Q: The target is a CENP-V/GFA domain-containing protein from Venturiales.

Target sequence: MPESKTYTGGCHCGANKFSIPISPPLDSPEQNLMNCNCSICARNGYIFIFTSEDAFDWKSGGFSSMTEYKFKTGKFKHYFCPTCGTSVCVNAEGMGVGLNVRTIDDIDVGSLKITKTYDGKSI

Starting nanobody sequence: QVQLQESGGGLVQAGGSLRLSCAASGRTDSVYGYGWFRQAPGKEREFVAAVQVDRGYTYYADSVKGRFTISRDNAKNTVFLQMNSLKPEDTAVYYCAGIRESGGGFFDDTMDYWGKGTQVTVSS

Here is the predicted structure of the unmutated complex.
Amino acid sequence: MPESKTYTGGCHCGANKFSIPISPPLDSPEQNLMNCNCSICARNGYIFIFTSEDAFDWKSGGFSSMTEYKFKTGKFKHYFCPTCGTSVCVNAEGMGVGLNVRTIDDIDVGSLKITKTYDGKSI
Amino acid sequence: QVQLQESGGGLVQAGGSLRLSCAASGRTDSVYGYGWFRQAPGKEREFVAAVQVDRGYTYYADSVKGRFTISRDNAKNTVFLQMNSLKPEDTAVYYCAGIRESGGGFFDDTMDYWGKGTQVTVSS
Repeated sequence: MPESKTYTGGCHCGANKFSIPISPPLDSPEQNLMNCNCSICARNGYIFIFTSEDAFDWKSGGFSSMTEYKFKTGKFKHYFCPTCGTSVCVNAEGMGVGLNVRTIDDIDVGSLKITKTYDGKSI
Repeated sequence: QVQLQESGGGLVQAGGSLRLSCAASGRTDSVYGYGWFRQAPGKEREFVAAVQVDRGYTYYADSVKGRFTISRDNAKNTVFLQMNSLKPEDTAVYYCAGIRESGGGFFDDTMDYWGKGTQVTVSS
């Protein structure tokens, strides 16, 4: 049976809130979290976990309610709340939606282990 | 070790359909997800579609959304790509790929296993 945990999260003001199952859980030694060294990711301090767009169960708002920002080649679409400015996720041209784990409720972000760095500077 | 073998490629007119298959063998119980990538002459290999094994979530490049459908036969370790409304721009060698690790996206450089590819040619 695959281990899974359902998390809630969203932007600070609550206009864009989600529920999402993540397997294995974020704090599992088997889970891989990523950051990215490109300039927008560095400014926002993103820690990513990639999953499907369909994994998001939006309780309020959603992709259409956030501002979309394309950077560099335009291959990655960054989504942030226009009201509170929270950077929620990035869509990597369908290769996955990278959720910023800092937007997840009730987790100890400082205890999470980043296992990979994506080299966004080289693209 | 995981081996991937594509089949189902060929020549088709624009507007037509093809169905690709990818048979996976070996240690397939270690695979987190399967994907399809394609490479046209003179271009970099690009992502097309993917499916996560456990939850069945699907992923599609924007250029194929609504036209292509990825699926998996749960019993047979076989992944399919149904390609409808084909365009000349879809002409490429199509590769099946597999990834072992969760948490990452289906990027070309994160995939662990690759098939040899099958040619799809869409005539205008």

A: Every structure and every effect on binding discussed here is computed rather than measured.

Q: Numbering sequentially along each chain, the first design combines p.Asp54Tyr in the binder's CDR2 with p.Gly105Arg in CDR3. Asp54 rests against target Pro2, while Gly105 grazes target Phe50 and Met95. Is it worth synthesizing if my goal is tighter binding?

A: No, it is predicted to bind far worse than the start, which remains the working design. No reliable pose emerges. Either larger side chain might crowd the interface, but their effects cannot be separated.

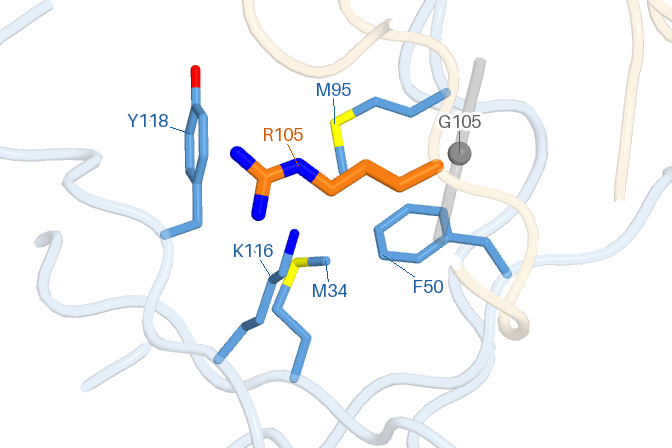
The p.Gly105Arg edit, with the old residue in gray, the new in orange, and target residues including Phe50 and Met95 in blue. Throughout, dashed lines are the polar contacts of just the one model drawn; the description keeps to bonds found in a majority of the models.

Q: In CDR3, Ser102 hydrogen-bonds to target Gln31 and, through its backbone, to Asn32. Gly103 pairs backbone to backbone with target Phe50. Do p.Ser102Gln and p.Gly103Arg together make a weaker or stronger partner?

A: Much weaker, the prediction suggests, so neither is kept. The binder's placement becomes uncertain. Backbone hydrogen bonds need a close approach, which longer side chains may obstruct.

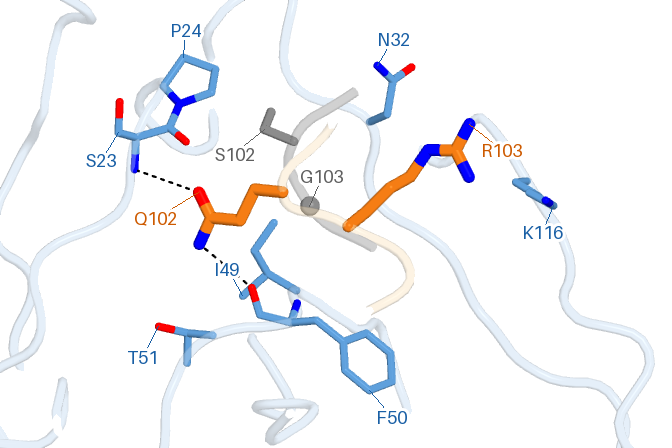
The p.Ser102Gln and p.Gly103Arg edits, with target Asn32, Ile49 and Phe50.

Q: What is the verdict on p.Gly103Arg alone, at the glycine bonded to target Phe50?

A: Strongly detrimental in the prediction, again without a trustworthy pose. Arginine here is enough to do the damage, probably through its bulk. That leaves the effect of p.Ser102Gln unknown.

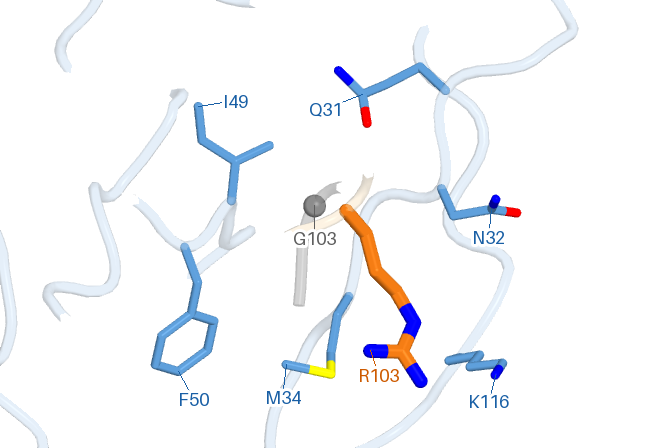
The p.Gly103Arg edit, with target Gln31, Asn32, Ile49 and Phe50.

Q: Tyr59 in CDR2 lies against target Thr51, Ser52 and Gly96, and hydrogen-bonds to the Ser52 backbone. Is p.Tyr59Thr tolerated without loss of affinity?

A: No, predicted affinity falls steeply, and the complex has no dependable arrangement. Threonine keeps a hydroxyl, but it likely cannot reach as far or cover the surface that the ring does.

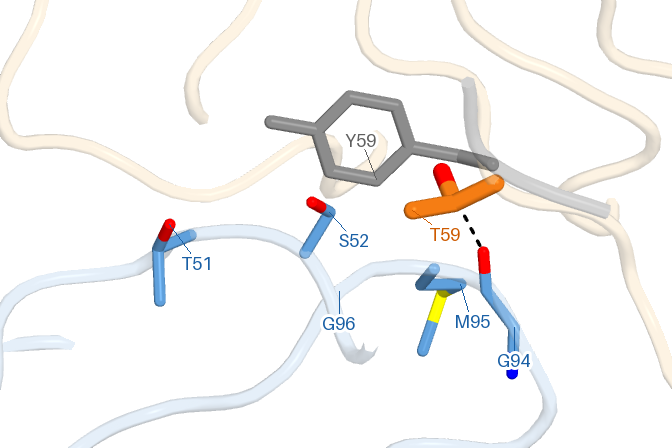
The p.Tyr59Thr edit, with target Thr51, Ser52 and Gly96.

Q: Ile99 in CDR3 makes no consistent contact with the target. Is p.Ile99Lys worth making for tighter binding?

A: Probably not; predicted binding looks about the same, and the working design keeps isoleucine. Lysine finds no lasting partner either, which may be why the added charge matters so little.

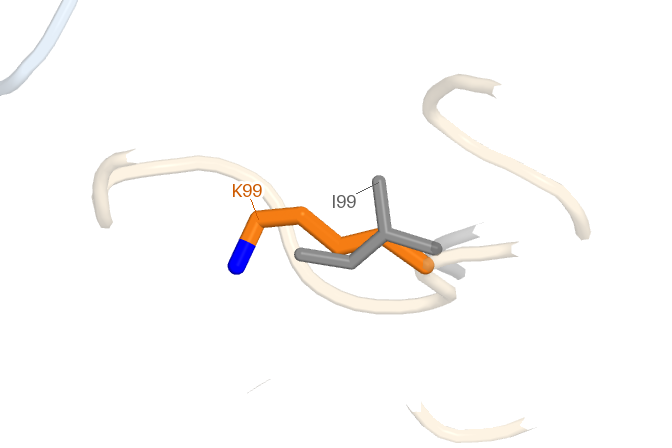
The p.Ile99Lys edit, with no target residue near enough to draw.

Q: Phe106 in CDR3 shares a backbone-to-backbone hydrogen bond with target Met95. Is the p.Phe106Tyr design a weaker or stronger partner?

A: Far weaker, it appears from the prediction, with no convincing pose. The backbone bond does not explain this, since tyrosine could make it too. The extra hydroxyl might be awkward in nonpolar surroundings, but that is a guess.

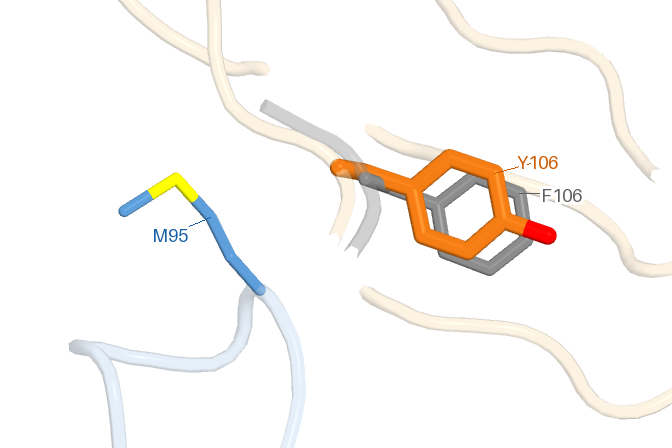
The p.Phe106Tyr edit, with target Met95.

Q: Tyr57 in CDR2 sits against the target's Ser52, Asp54 and Ala55. What is the verdict on p.Tyr57Arg?

A: Highly detrimental to predicted binding, and the new contacts are too uncertain to describe. Although arginine could in principle pair with the target's Asp54, a flexible, charged chain probably replaces the flat ring poorly on this patch.

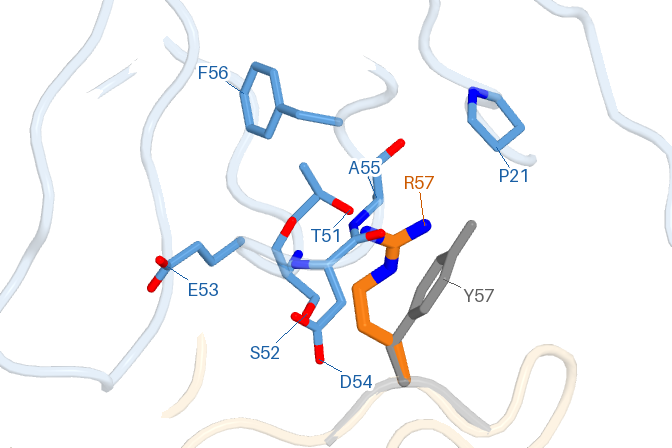
The p.Tyr57Arg variant laid onto the earlier design's pose, with target Ser52, Asp54 and Ala55.

Q: Gly104 in CDR3 only brushes target Met34 and Phe50. Is p.Gly104Ser tolerated without loss of affinity?

A: Yes, and predicted affinity even improves, so this becomes the working design. Serine just skims target Phe50, and the contacts do not account for the gain. Being less flexible than glycine, it may help the loop hold its shape.

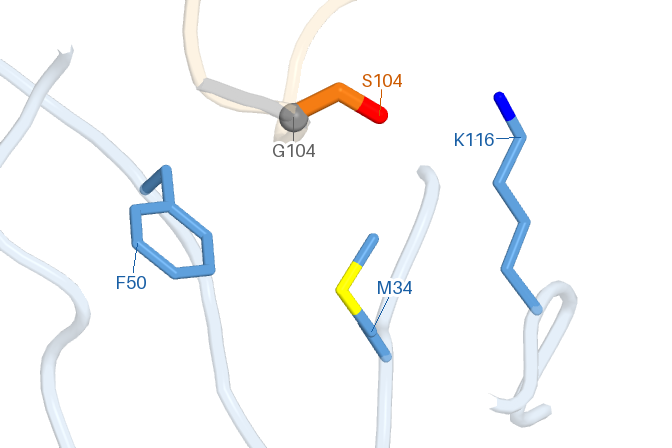
The p.Gly104Ser edit, with target Met34, Phe50 and Lys116.

Q: In that working design, Phe107 of CDR3 nestles against target Phe50, Ala92 and Met95. Is adding p.Phe107Pro worth a synthesis?

A: No, it is expected to bind far worse, and no clear binding mode emerges. Proline removes the aromatic ring from a hydrophobic patch and restricts the backbone, and either could contribute.

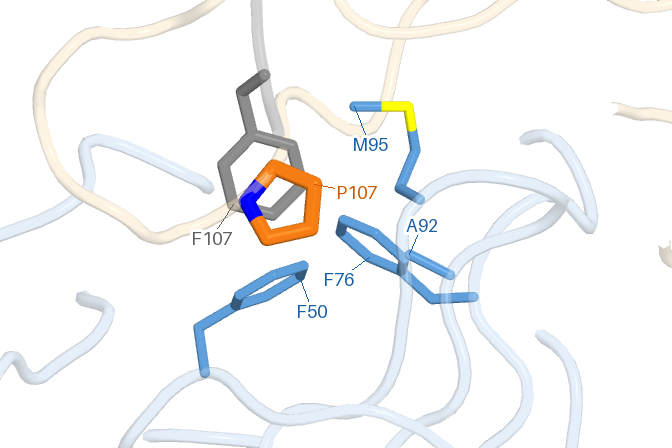
The p.Phe107Pro edit, with target Phe50, Phe76, Ala92 and Met95.

Q: Back at binder Gly103, with its backbone bond to target Phe50, does p.Gly103Ser give a weaker or stronger partner?

A: Much weaker, as modelled. Serine keeps that bond, touches target Ile49 and hydrogen-bonds to target Gln31. However, binder Ser102 loses its bonds to Gln31 and Asn32. Even a small side chain seems to displace the neighboring residue, at a cost the new contacts do not repay.

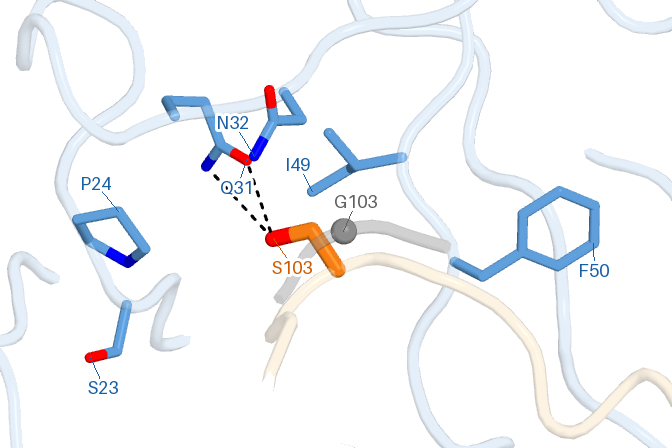
The p.Gly103Ser edit, with target Gln31, Asn32, Ile49 and Phe50.

Q: What is the verdict on p.Tyr59Glu, replacing the binder ring that covers target Thr51, Ser52 and Gly96 and bonds to the Ser52 backbone?

A: Severely detrimental, according to the prediction, which cannot place the binder reliably. Glutamate is longer than threonine yet also fares badly, suggesting that this site depends on tyrosine's broad ring and the placement of its hydroxyl.

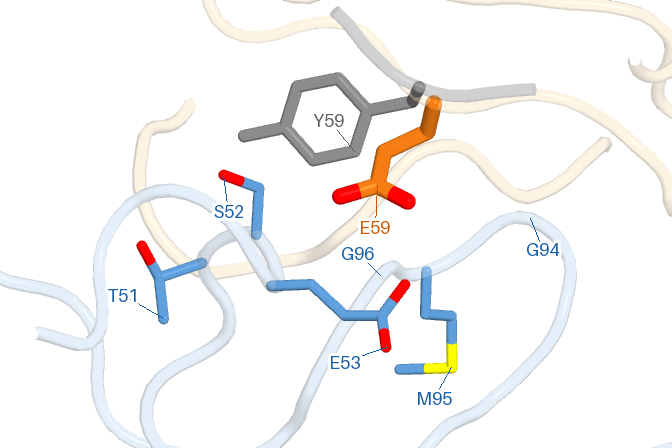
The p.Tyr59Glu edit, with target Thr51, Ser52, Glu53 and Gly96.

Q: Gln52 in the binder's CDR2 has no persistent target contact. Is p.Gln52Glu tolerated without loss of affinity?

A: Yes, and computed affinity improves, so it joins p.Gly104Ser in the working design. Glu52 makes only glancing contact with target Thr51 and Ser52. Meanwhile, binder Arg55 trades its hydrogen bond to target Ser4 for bonds to target Thr51 and the Pro21 backbone. The new negative charge may help indirectly by orienting that arginine.

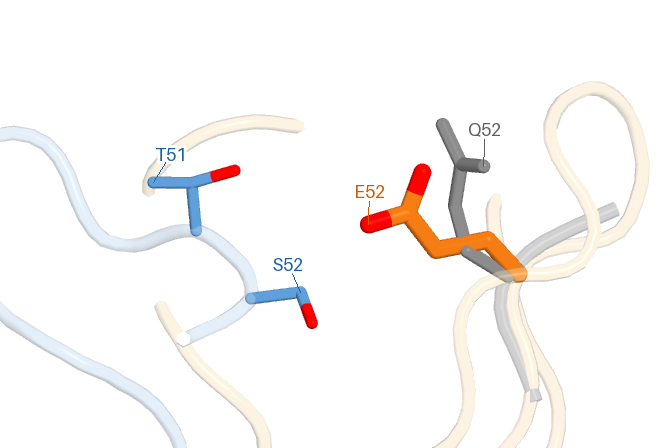
The p.Gln52Glu edit, with target Thr51 and Ser52.

Q: Binder Gly103 still pairs with the backbone of target Phe50. Is p.Gly103Val worth synthesizing?

A: No, predicted binding is far worse. Valine retains the pairing and meets target Ile49, but binder Ser102 leaves target Gln31 and Asn32 for the Ser23 backbone. Binder Phe106 also loses its backbone bond to target Met95. Taken together, arginine, serine and valine suggest that the loop cannot fit a side chain here without shifting.

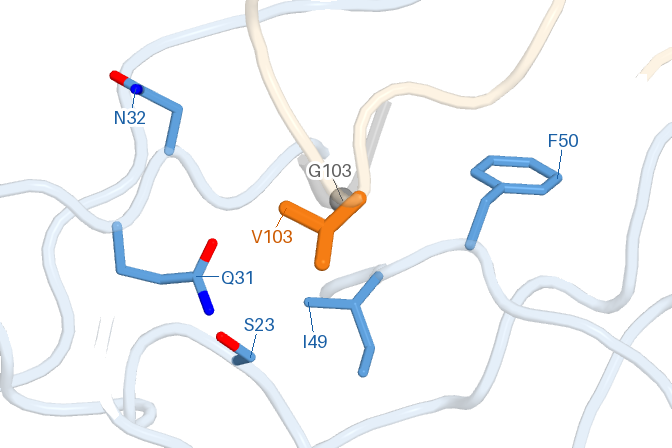
The p.Gly103Val edit, with target Ser23, Gln31, Asn32, Ile49 and Phe50.

Q: Binder Phe107 now contacts target Phe50, Phe76, Ala92 and Met95. Does p.Phe107Asn make a weaker or stronger partner?

A: Far weaker, the prediction indicates. Asparagine keeps only the Met95 contact, and binder Asp62 ends up near the similarly charged target Glu93. As with proline, the likely problem is the loss of a large nonpolar side chain from this hydrophobic patch.

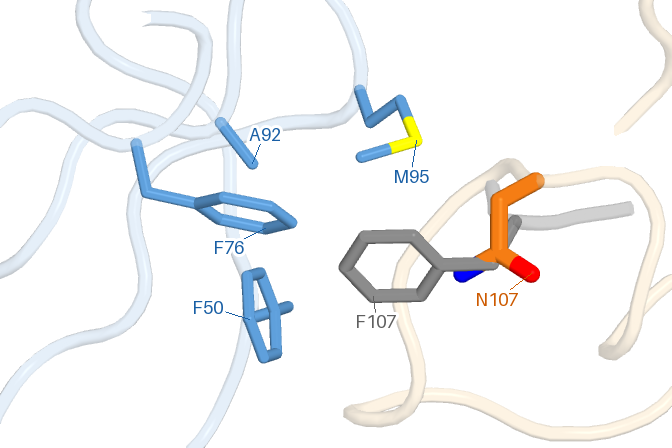
The p.Phe107Asn edit, with target Phe50, Phe76, Ala92 and Met95.

Q: Binder Ser102 bonds to target Gln31 and Asn32, and binder Gly105 lightly touches target Phe50 and Met95. What is the verdict on p.Ser102Tyr with p.Gly105Pro?

A: Beneficial, as predicted, and both enter the working design. Tyr102 lies against target Pro2 and Pro24 while keeping the backbone bond to Asn32. Pro105 settles onto target Met34 and Phe50. The binder's Gly103 backbone now bonds to target Gln31, its Phe107 exchanges target Phe50 for Tyr118, and its Glu101 stops touching target Asn32. Aromatic rings stack well on prolines, and Pro105 may stiffen the loop while adding nonpolar contact, but neither edit can be credited alone.

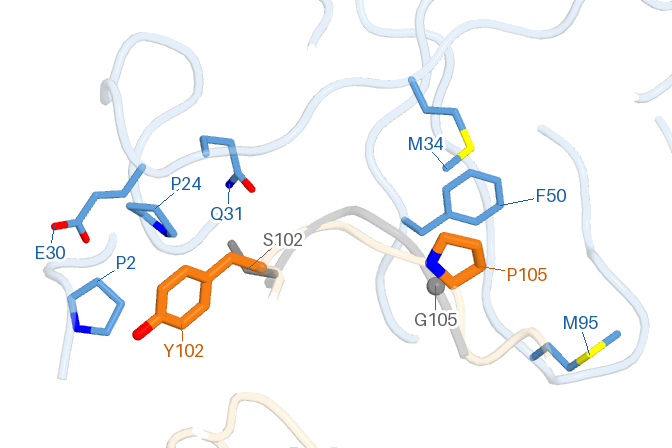
The p.Ser102Tyr and p.Gly105Pro edits, with target Pro2, Pro24, Met34 and Phe50.

Q: Glu101 in CDR3 forms a salt bridge with target Lys116, and Pro105 rests on target Met34 and Phe50. Are p.Glu101Tyr and p.Pro105Leu tolerated together?

A: No, much predicted affinity is lost, and the working design stands. Tyr101 touches target Asn32 but cannot make the salt bridge, and Leu105 keeps only Phe50. Elsewhere, binder Phe47, Asp62 and Gly103 lose their respective contacts with target Gly94, Lys77 and Gln31. The missing charge, a looser loop or both could be responsible.

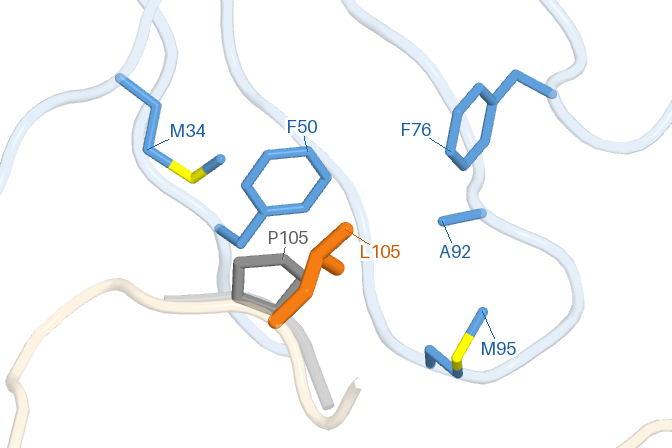
The p.Pro105Leu edit, with target Met34, Phe50 and Met95.

Q: Which design is best overall?

A: The one carrying p.Gln52Glu, p.Ser102Tyr, p.Gly104Ser and p.Gly105Pro. It is predicted to bind far better than the start, and its interface is modelled with confidence.

Its sequence is: QVQLQESGGGLVQAGGSLRLSCAASGRTDSVYGYGWFRQAPGKEREFVAAVEVDRGYTYYADSVKGRFTISRDNAKNTVFLQMNSLKPEDTAVYYCAGIREYGSPFFDDTMDYWGKGTQVTVSS

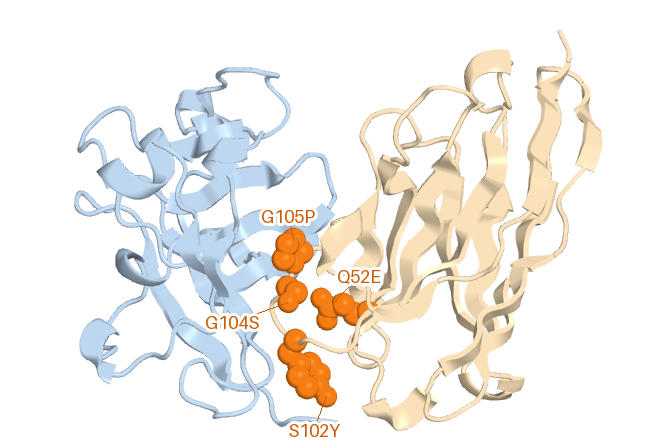
The whole final complex, with the target in pale blue, the binder in pale orange, and side chains that differ from the start as orange spheres.

Q: What does this target want from a binder?

A: The predictions favor aromatic side chains on both contacting loops. In CDR2, Tyr57 and Tyr59 cover the surface around target Ser52. In CDR3, Phe106 meets target Met95, and Phe107 covers target Phe76, Ala92, Met95 and Tyr118.

They also favor a closely fitted CDR3, with glycine at 103 bonding to the target's Phe50 backbone, serine at 104, and Tyr102 and Pro105 as a pair against nonpolar target residues. Glutamate is preferred to glutamine at binder position 52, perhaps for positioning Arg55.

Salt bridges link binder Asp62, Lys65 and Glu101 to target Lys77, Glu53 and Lys116, respectively, and framework Phe47 rests on target Gly94 and Met95. These look worth preserving, though no design tests them individually.

The predictions argue against adding a side chain at binder position 103, removing the rings at 57, 59 or 107, or giving Phe106 a hydroxyl. New contacts appear to be of little use when they cost the loop its existing backbone hydrogen bonds.